User: The target is a pentapeptide repeat-containing protein from Bacteroidota, and the binder is a nanobody.
Target sequence: MERIFIEDQDFDSRNMADFKWGYITYDHCAFTDCDLSNTDLSSIHFMDCRFTACNISNAKLQKTAFRNVYFKDCKMMGLLFDDCDDFLFEAGFEGCVLNFSSFARRKMKNTRFDNCTLSEVNFTLADLTSAIFEKCDLTGARFENTSLEKADFRTAYNYSINPEANKLKKAKFSLEGLPGLLEKYGIVIEI
Starting nanobody: QVQLQESGGGLVQAGGSLRLSCAASGNDFSLNNMGWYRQAPGKERELVAGITNGGIKYYADSVKGRFTISRDNAKNTVYLQMNSLKPEDTAVYYCAVLRAPVAQEASDAAYWGQGTQVTVSS
How does the starting design sit on the target?

Expert: It covers the target's N-terminal end, mainly the stretch from M1 to F11 and the loop from A17 to Y23. Everything here is computed: the poses are predicted, the verdicts on binding are inferred from them, and nothing has been measured. Numbers simply count along each chain, so they don't follow an antibody scheme.

In the binder's CDR2, I56 packs against target Q9, F11 and N15, Y58 lies on I4 and I6, and the backbone of Y59 pairs with the backbone of F5. Just beyond, the framework residues D61 and S62 hydrogen-bond to E2 through their backbones. In CDR3, P101 rests on D18, while Q104 packs on M1 and I4 and hydrogen-bonds to the backbone of Y23. One awkward spot is binder E46, which lies near target E2, so two negative charges face each other.

User: Round one is I56W/P101D, a large aromatic in CDR2 and an acid in CDR3. What is the effect on affinity for the target?

Expert: Affinity is predicted to decrease, so the starting design stays the best so far. I56 had been packed on Q9, F11 and N15, and P101 on D18. The model gives no trustworthy placement for either new side chain. An acid beside D18 probably invites charge repulsion, and tryptophan may be too bulky for isoleucine's place, but the pair can't be separated here.

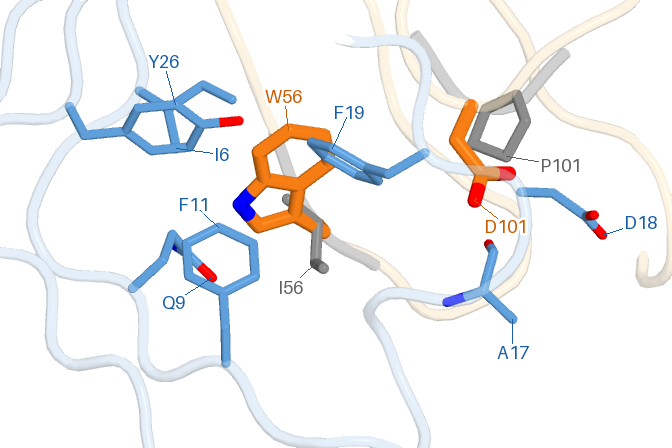
I56W/P101D laid onto the earlier design's pose, with the old side chains in gray, the new ones in orange and target residues including Q9, F11 and D18 in blue. Dashes in these pictures mark polar contacts in a single prediction; only those that persist from model to model count as bonds in the text.

User: Next is Y58R/Y59H, two neighbors in CDR2. Is that a neutral change as far as binding goes?

Expert: No, it's predicted to be detrimental, and the starting design is kept. Y58 had packed on I4 and I6, and Y59 had given a backbone-to-backbone hydrogen bond with F5. Neither contact can be confirmed afterwards, because the new pose isn't reliable. A likely factor is the arginine, which puts a positive charge against two greasy isoleucines. The histidine's share is unknown.

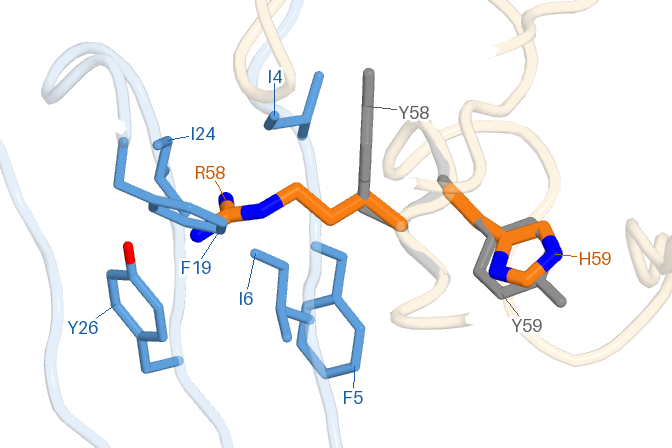
Y58R/Y59H laid onto the earlier design's pose, near target I4, F5 and I6.

User: Round three is I56N/V102I, one swap in CDR2 and one in CDR3. Would you class binding as increased, decreased or unchanged?

Expert: Decreased, by prediction, so nothing is carried forward. I56 is the residue on Q9, F11 and N15, while V102 only grazes I4, F19, K20 and I24. The variant's contacts can't be read with confidence. Asparagine is polar and would be expected to pack less well on F11, whereas valine to isoleucine is a small change among greasy residues. That makes I56N the easier one to suspect, though the round doesn't prove it.

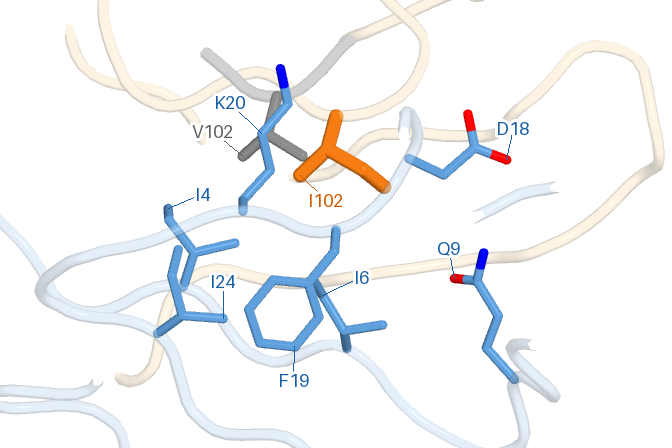
The V102I swap, near target I4, F19, K20 and I24.

User: Now I56L/Y58F, which keeps both CDR2 positions hydrophobic. Is this variant a stronger binder?

Expert: No, it's predicted to be a weaker one, and the starting design still leads. Before the swaps, I56 covered Q9, F11 and N15, and Y58 covered I4 and I6. Afterwards neither position has a dependable pose. Phenylalanine keeps the aromatic ring but drops tyrosine's hydroxyl, and leucine is the same size as isoleucine with a different shape. Either loss could matter, and this round can't say which does.

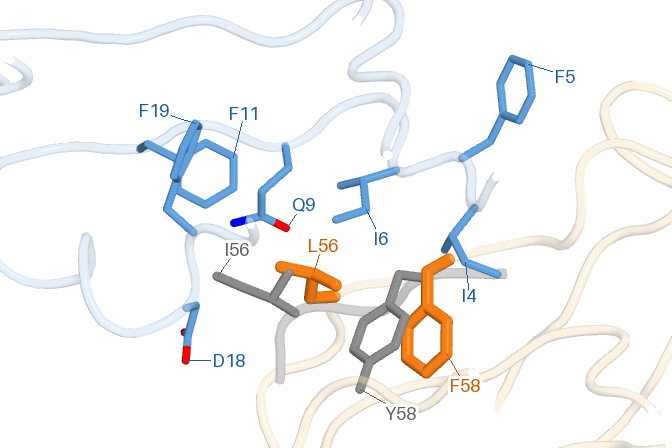
I56L/Y58F, with target I4, I6, Q9 and F11 among the residues drawn.

User: Round five is a single swap, Y58K. What does it do to affinity?

Expert: Affinity is predicted to decrease, and with only one swap the effect belongs to position 58. The tyrosine had packed on I4 and I6, and the lysine can't be placed with any certainty. The probable reason is that lysine trades an aromatic ring for a charged chain, a poor match for two isoleucines. The best design so far is unchanged.

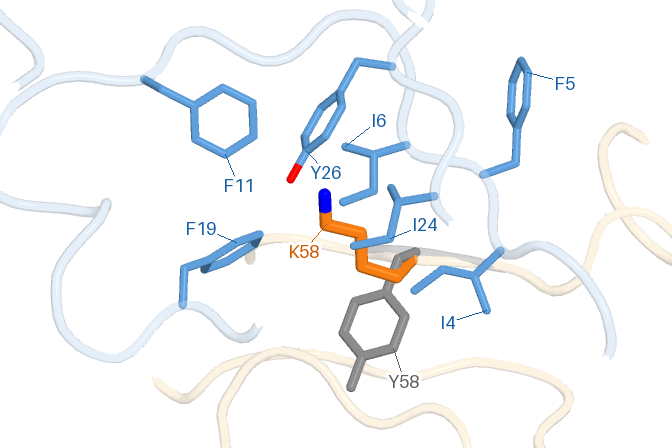
Y58K laid onto the earlier design's pose, near target I4 and I6.

User: Then K57S/Y58R, side by side in CDR2. Neutral for binding, or not?

Expert: Not neutral: it's predicted to be detrimental, and it's set aside. K57 had made only a light contact with I6, while Y58 had the fuller packing on I4 and I6. The model offers no firm picture of the replacements. Arginine again brings charge to a greasy patch, which fits the result for lysine at the same place. What the serine adds or removes stays hidden.

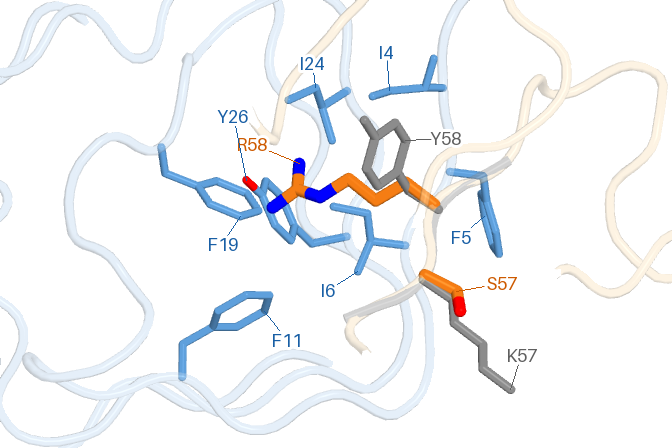
K57S/Y58R laid onto the earlier design's pose, with target I4, F5 and I6 among the residues drawn.

User: Round seven tries I56L by itself. Is binding increased, decreased or unchanged?

Expert: Decreased, according to the prediction, so isoleucine stays at 56. It had packed on Q9, F11 and N15, and the leucine's own contacts are too uncertain to compare. The two side chains are equally greasy and equal in size, so hydrophobicity alone doesn't account for the drop. The difference in shape may, but the contacts don't show it.

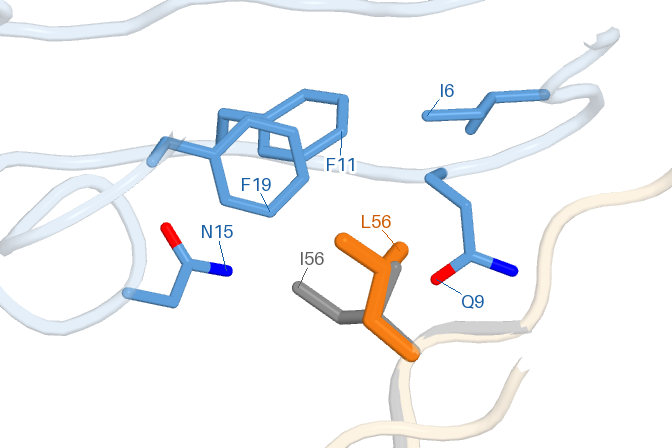
I56L laid onto the earlier design's pose, near target Q9, F11 and N15.

User: Next is K57Y/V102L, an aromatic in CDR2 with a slightly larger aliphatic in CDR3. Is this a stronger binder?

Expert: Yes, it's predicted to be stronger, and it becomes the best design so far. K57 had only brushed I6, whereas Y57 packs on Q9 and hydrogen-bonds to it. V102 had made loose contact with several residues, whereas L102 packs properly on F19. Both changes plausibly help, since tyrosine can pack and hydrogen-bond at once and leucine offers F19 more greasy surface. The credit can't be divided between them.

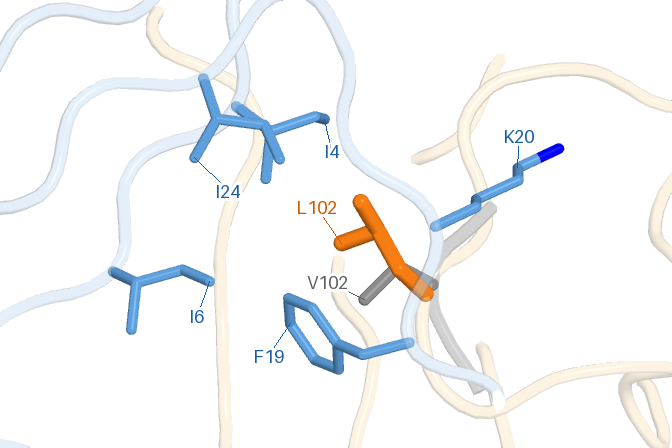
The V102L swap, near target I4, F19, K20 and I24.

User: Round nine is D108Y, late in CDR3. How does it affect affinity?

Expert: Affinity is predicted to fall a long way, so D108 stays. In the best design so far, it forms a salt bridge with target K20. Tyrosine carries no negative charge to replace that, which is the likeliest reason for the fall. The variant's own pose isn't firm enough to show what the tyrosine does instead.

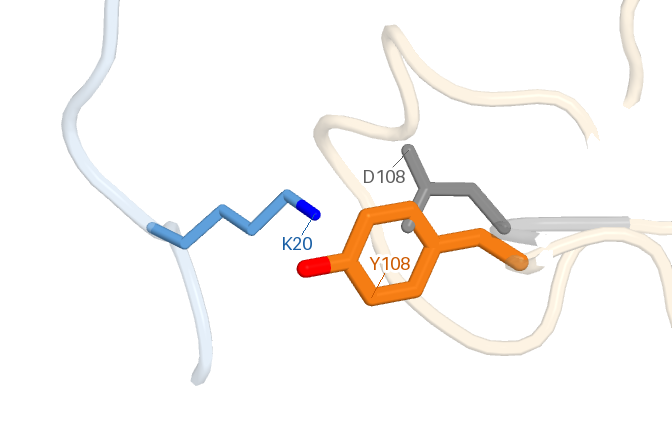
D108Y laid onto the earlier design's pose, with target K20.

User: What about Q104Y, also in CDR3? Is it a neutral change?

Expert: No, it's predicted to be beneficial, and it's carried forward. Q104 had packed on M1 and I4 and hydrogen-bonded to the backbone of Y23. Y104 packs on I4, K20, G22, Y23 and I24, and its side chain hydrogen-bonds to the backbones of K20 and G22. A larger aromatic side chain that can still hydrogen-bond seems to suit this mixed surface. There are small costs elsewhere: L47 no longer packs on I4, and Y57's hydrogen bond to Q9 is now made by its backbone.

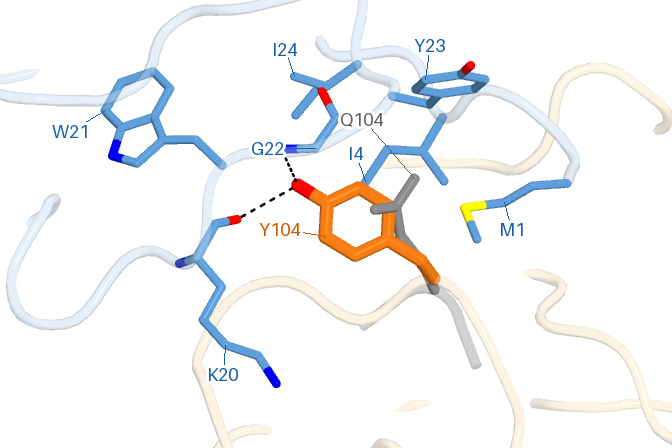
The Q104Y swap, with target I4, K20, G22, Y23 and I24 among the residues drawn.

User: Round eleven is I56P/L102W. Would you call binding increased, decreased or unchanged?

Expert: Decreased, and by a large predicted margin, so both original residues stay. I56 holds the packing on Q9, F11 and N15, and L102 the packing on F19. Neither replacement has a pose worth reading. Proline is rigid and can't donate a backbone hydrogen bond, and tryptophan is much larger than leucine, so either could disturb its loop. Which one does more harm is unresolved.

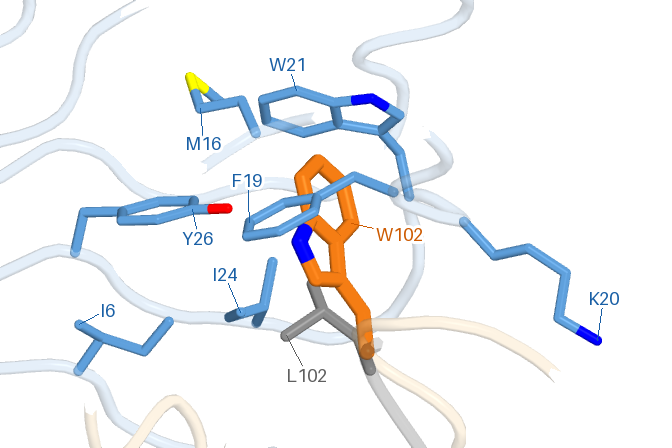
The L102W swap laid onto the earlier design's pose, with target F19, K20 and I24 among the residues drawn.

User: Then Y104H, which keeps a ring but a smaller, more polar one. Is it a stronger binder?

Expert: No, it's predicted to be a much weaker one. Y104 had been packing on I4, K20, G22, Y23 and I24 while bonding to the backbones of K20 and G22, and none of this can be confirmed for histidine. Its smaller ring probably covers the greasy part of this surface less well. Tyrosine is kept.

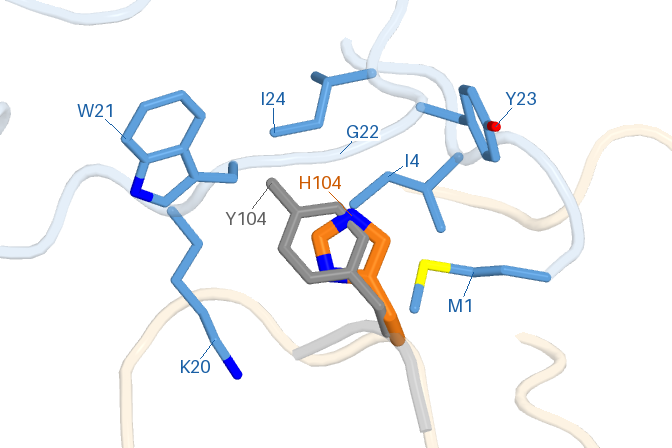
The Y104H swap, with target I4, K20, G22 and I24 among the residues drawn.

User: Round thirteen is Y59V/A100D, one swap in each of CDR2 and CDR3. What happens to affinity?

Expert: Affinity is predicted to increase, and this is now the best design so far. V59 keeps the backbone-to-backbone hydrogen bond with F5, so that contact survives the loss of the tyrosine side chain. A100 had lightly touched D18, while D100 lightly touches K20, where opposite charges may help a little. D61 also no longer sits close to E2, a pairing of like charges. These are modest shifts, and they don't show which swap matters more.

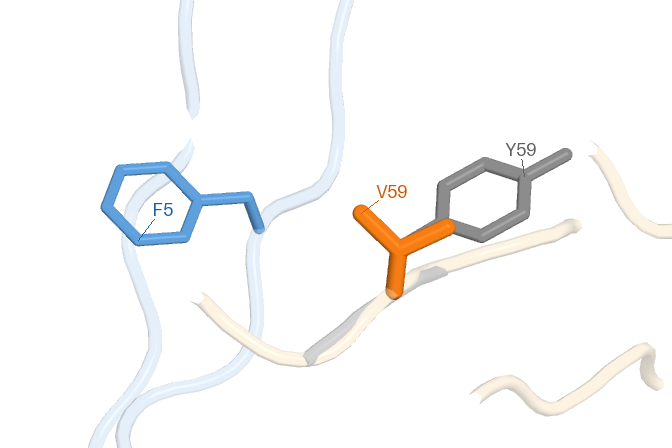
The Y59V swap, beside target F5.

User: Now Y58W/L102F, two larger aromatics. Neutral, or not?

Expert: Not neutral: it's predicted to be strongly detrimental. Y58 packs on I4 and I6, and L102 on F19, and the model can't place either replacement securely. Both newcomers are hydrophobic, so a lack of greasiness isn't the problem. Their extra bulk may be, though the contacts can't confirm that or assign blame. Y58 and L102 remain.

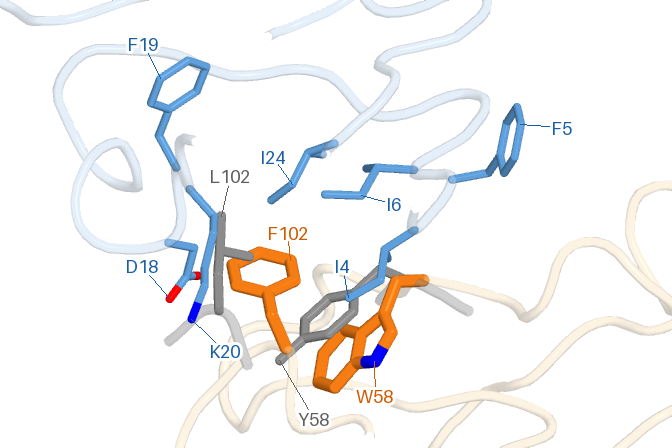
Y58W/L102F, with target I4, I6 and F19 among the residues drawn.

User: Next, V59I/Y104N. Is binding increased, decreased or unchanged?

Expert: Decreased, with a large predicted drop, so the best design so far stands. V59 supplies the backbone pairing with F5, and Y104 packs on M1, I4, G22 and I24 and bonds to the backbones of K20 and G22. The variant's contacts are unclear at both sites. Asparagine is polar but small and has no ring, so lost packing at 104 is a reasonable suspicion. The isoleucine's part can't be judged.

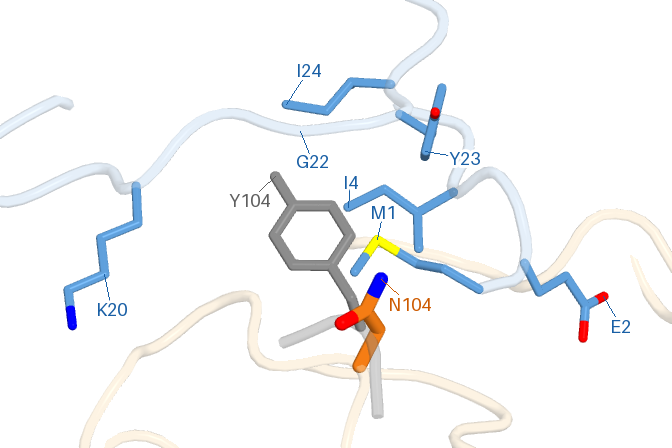
The Y104N swap laid onto the earlier design's pose, with target M1, I4, K20 and G22 among the residues drawn.

User: Round sixteen is P101F in CDR3. Does it make a stronger binder?

Expert: No, the prediction is a much weaker one, and the proline is kept. By this stage P101 packs on both D18 and F19. Phenylalanine could in principle stack on F19, yet no reliable contact emerges. It's larger and more flexible than proline, so it may not fit the same space, but that's only an inference.

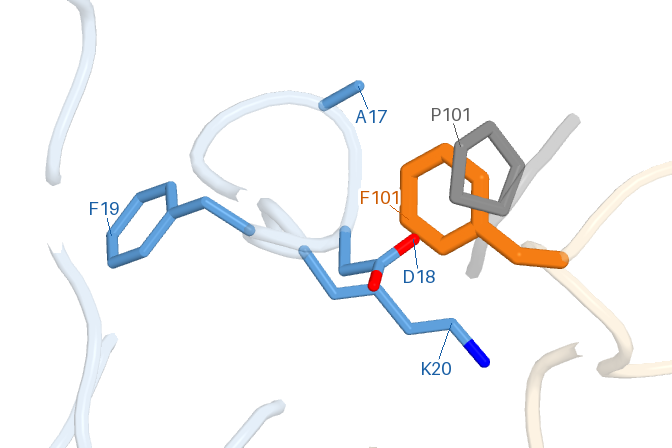
The P101F swap, near target A17, D18, F19 and K20.

User: Then L102V, which puts back the starting residue. What is the effect on affinity?

Expert: Affinity is predicted to decrease sharply, so leucine stays. This time the pose can be read: V102 still packs on F19, but A60 loses its packing on E2, and Y104 loses its hydrogen bond to the backbone of K20. Valine is smaller, and the shorter side chain may let neighboring contacts loosen. As a lone swap, it ties the loss to position 102 in this design.

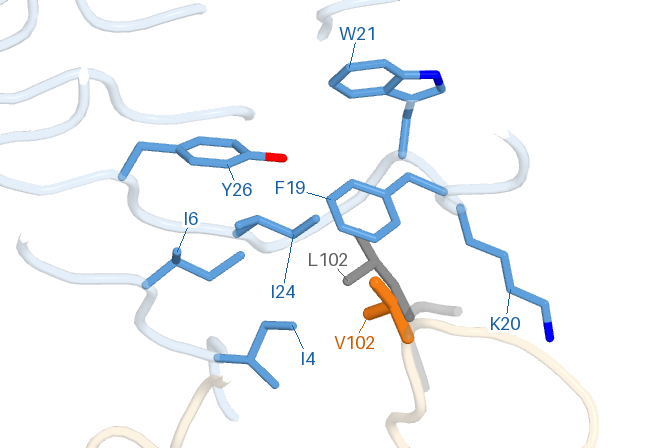
The L102V swap, with target F19, K20 and I24 among the residues drawn.

User: Round eighteen is Y58F/Y104F, which removes a hydroxyl at each position. Is it neutral?

Expert: No, it's predicted to be strongly detrimental. F58 keeps its packing on I4 and I6. F104 still packs on I4, K20 and I24, but its hydrogen bonds to the backbones of K20 and G22 are gone, as phenylalanine has no hydroxyl to make them. P101 also loses its packing on F19. The visible damage is therefore around CDR3, though a cost from Y58F can't be ruled out.

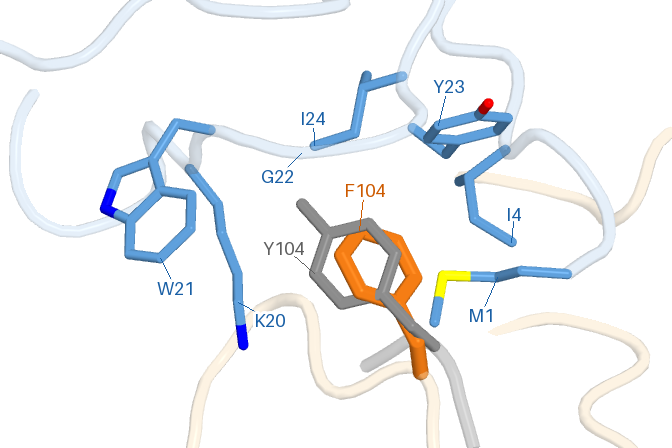
The Y104F swap, with target M1, I4, K20, G22 and I24 among the residues drawn.

User: Which design comes out on top overall, and what does it carry?

Expert: The one from round thirteen, with K57Y, Y59V, A100D, V102L and Q104Y. It's predicted to bind far better than the starting design, with moderate confidence in its interface.
Final nanobody: QVQLQESGGGLVQAGGSLRLSCAASGNDFSLNNMGWYRQAPGKERELVAGITNGGIYYVADSVKGRFTISRDNAKNTVYLQMNSLKPEDTAVYYCAVLRDPLAYEASDAAYWGQGTQVTVSS

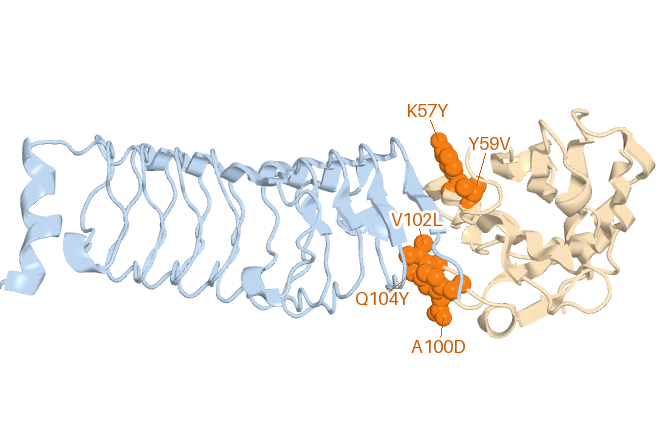
The whole final complex, with the target in pale blue, the binder in pale orange and the side chains that differ from the start as orange spheres.

User: So what does this target want from a binder?

Expert: The predictions favor a snug, mostly hydrophobic surface with a few well-placed polar groups. At 104, they favor tyrosine, which packs around I4 and I24 and also bonds to the backbones of K20 and G22. Glutamine ranks lower, as do histidine and, in paired rounds, asparagine and phenylalanine. So the ring and the hydroxyl both appear useful.

At 102, leucine against F19 is favored. Valine alone is clearly worse, while isoleucine, tryptophan and phenylalanine failed only alongside other swaps. At 101, proline suits D18 and F19. Phenylalanine is much worse, and aspartate is doubtful beside D18.

In CDR2, isoleucine at 56 belongs against Q9, F11 and N15, and even leucine is predicted to cost affinity. At 58, tyrosine suits I4 and I6. Lysine is worse by itself, and arginine, phenylalanine and tryptophan all sit in losing pairs. Tyrosine at 57 looks useful against Q9, but it arrived together with L102. Position 59 mainly offers its backbone to F5, and valine preserves that.

Charge needs care. An acid near K20 is favored at 108, although that salt bridge isn't among the contacts listed for the final pose, and D100 may help slightly. Near E2 and D18, further negative charge is best avoided, and E46 still sits close to E2. The other things to avoid are positive charge on the I4 and I6 patch and extra bulk where the fit is already close.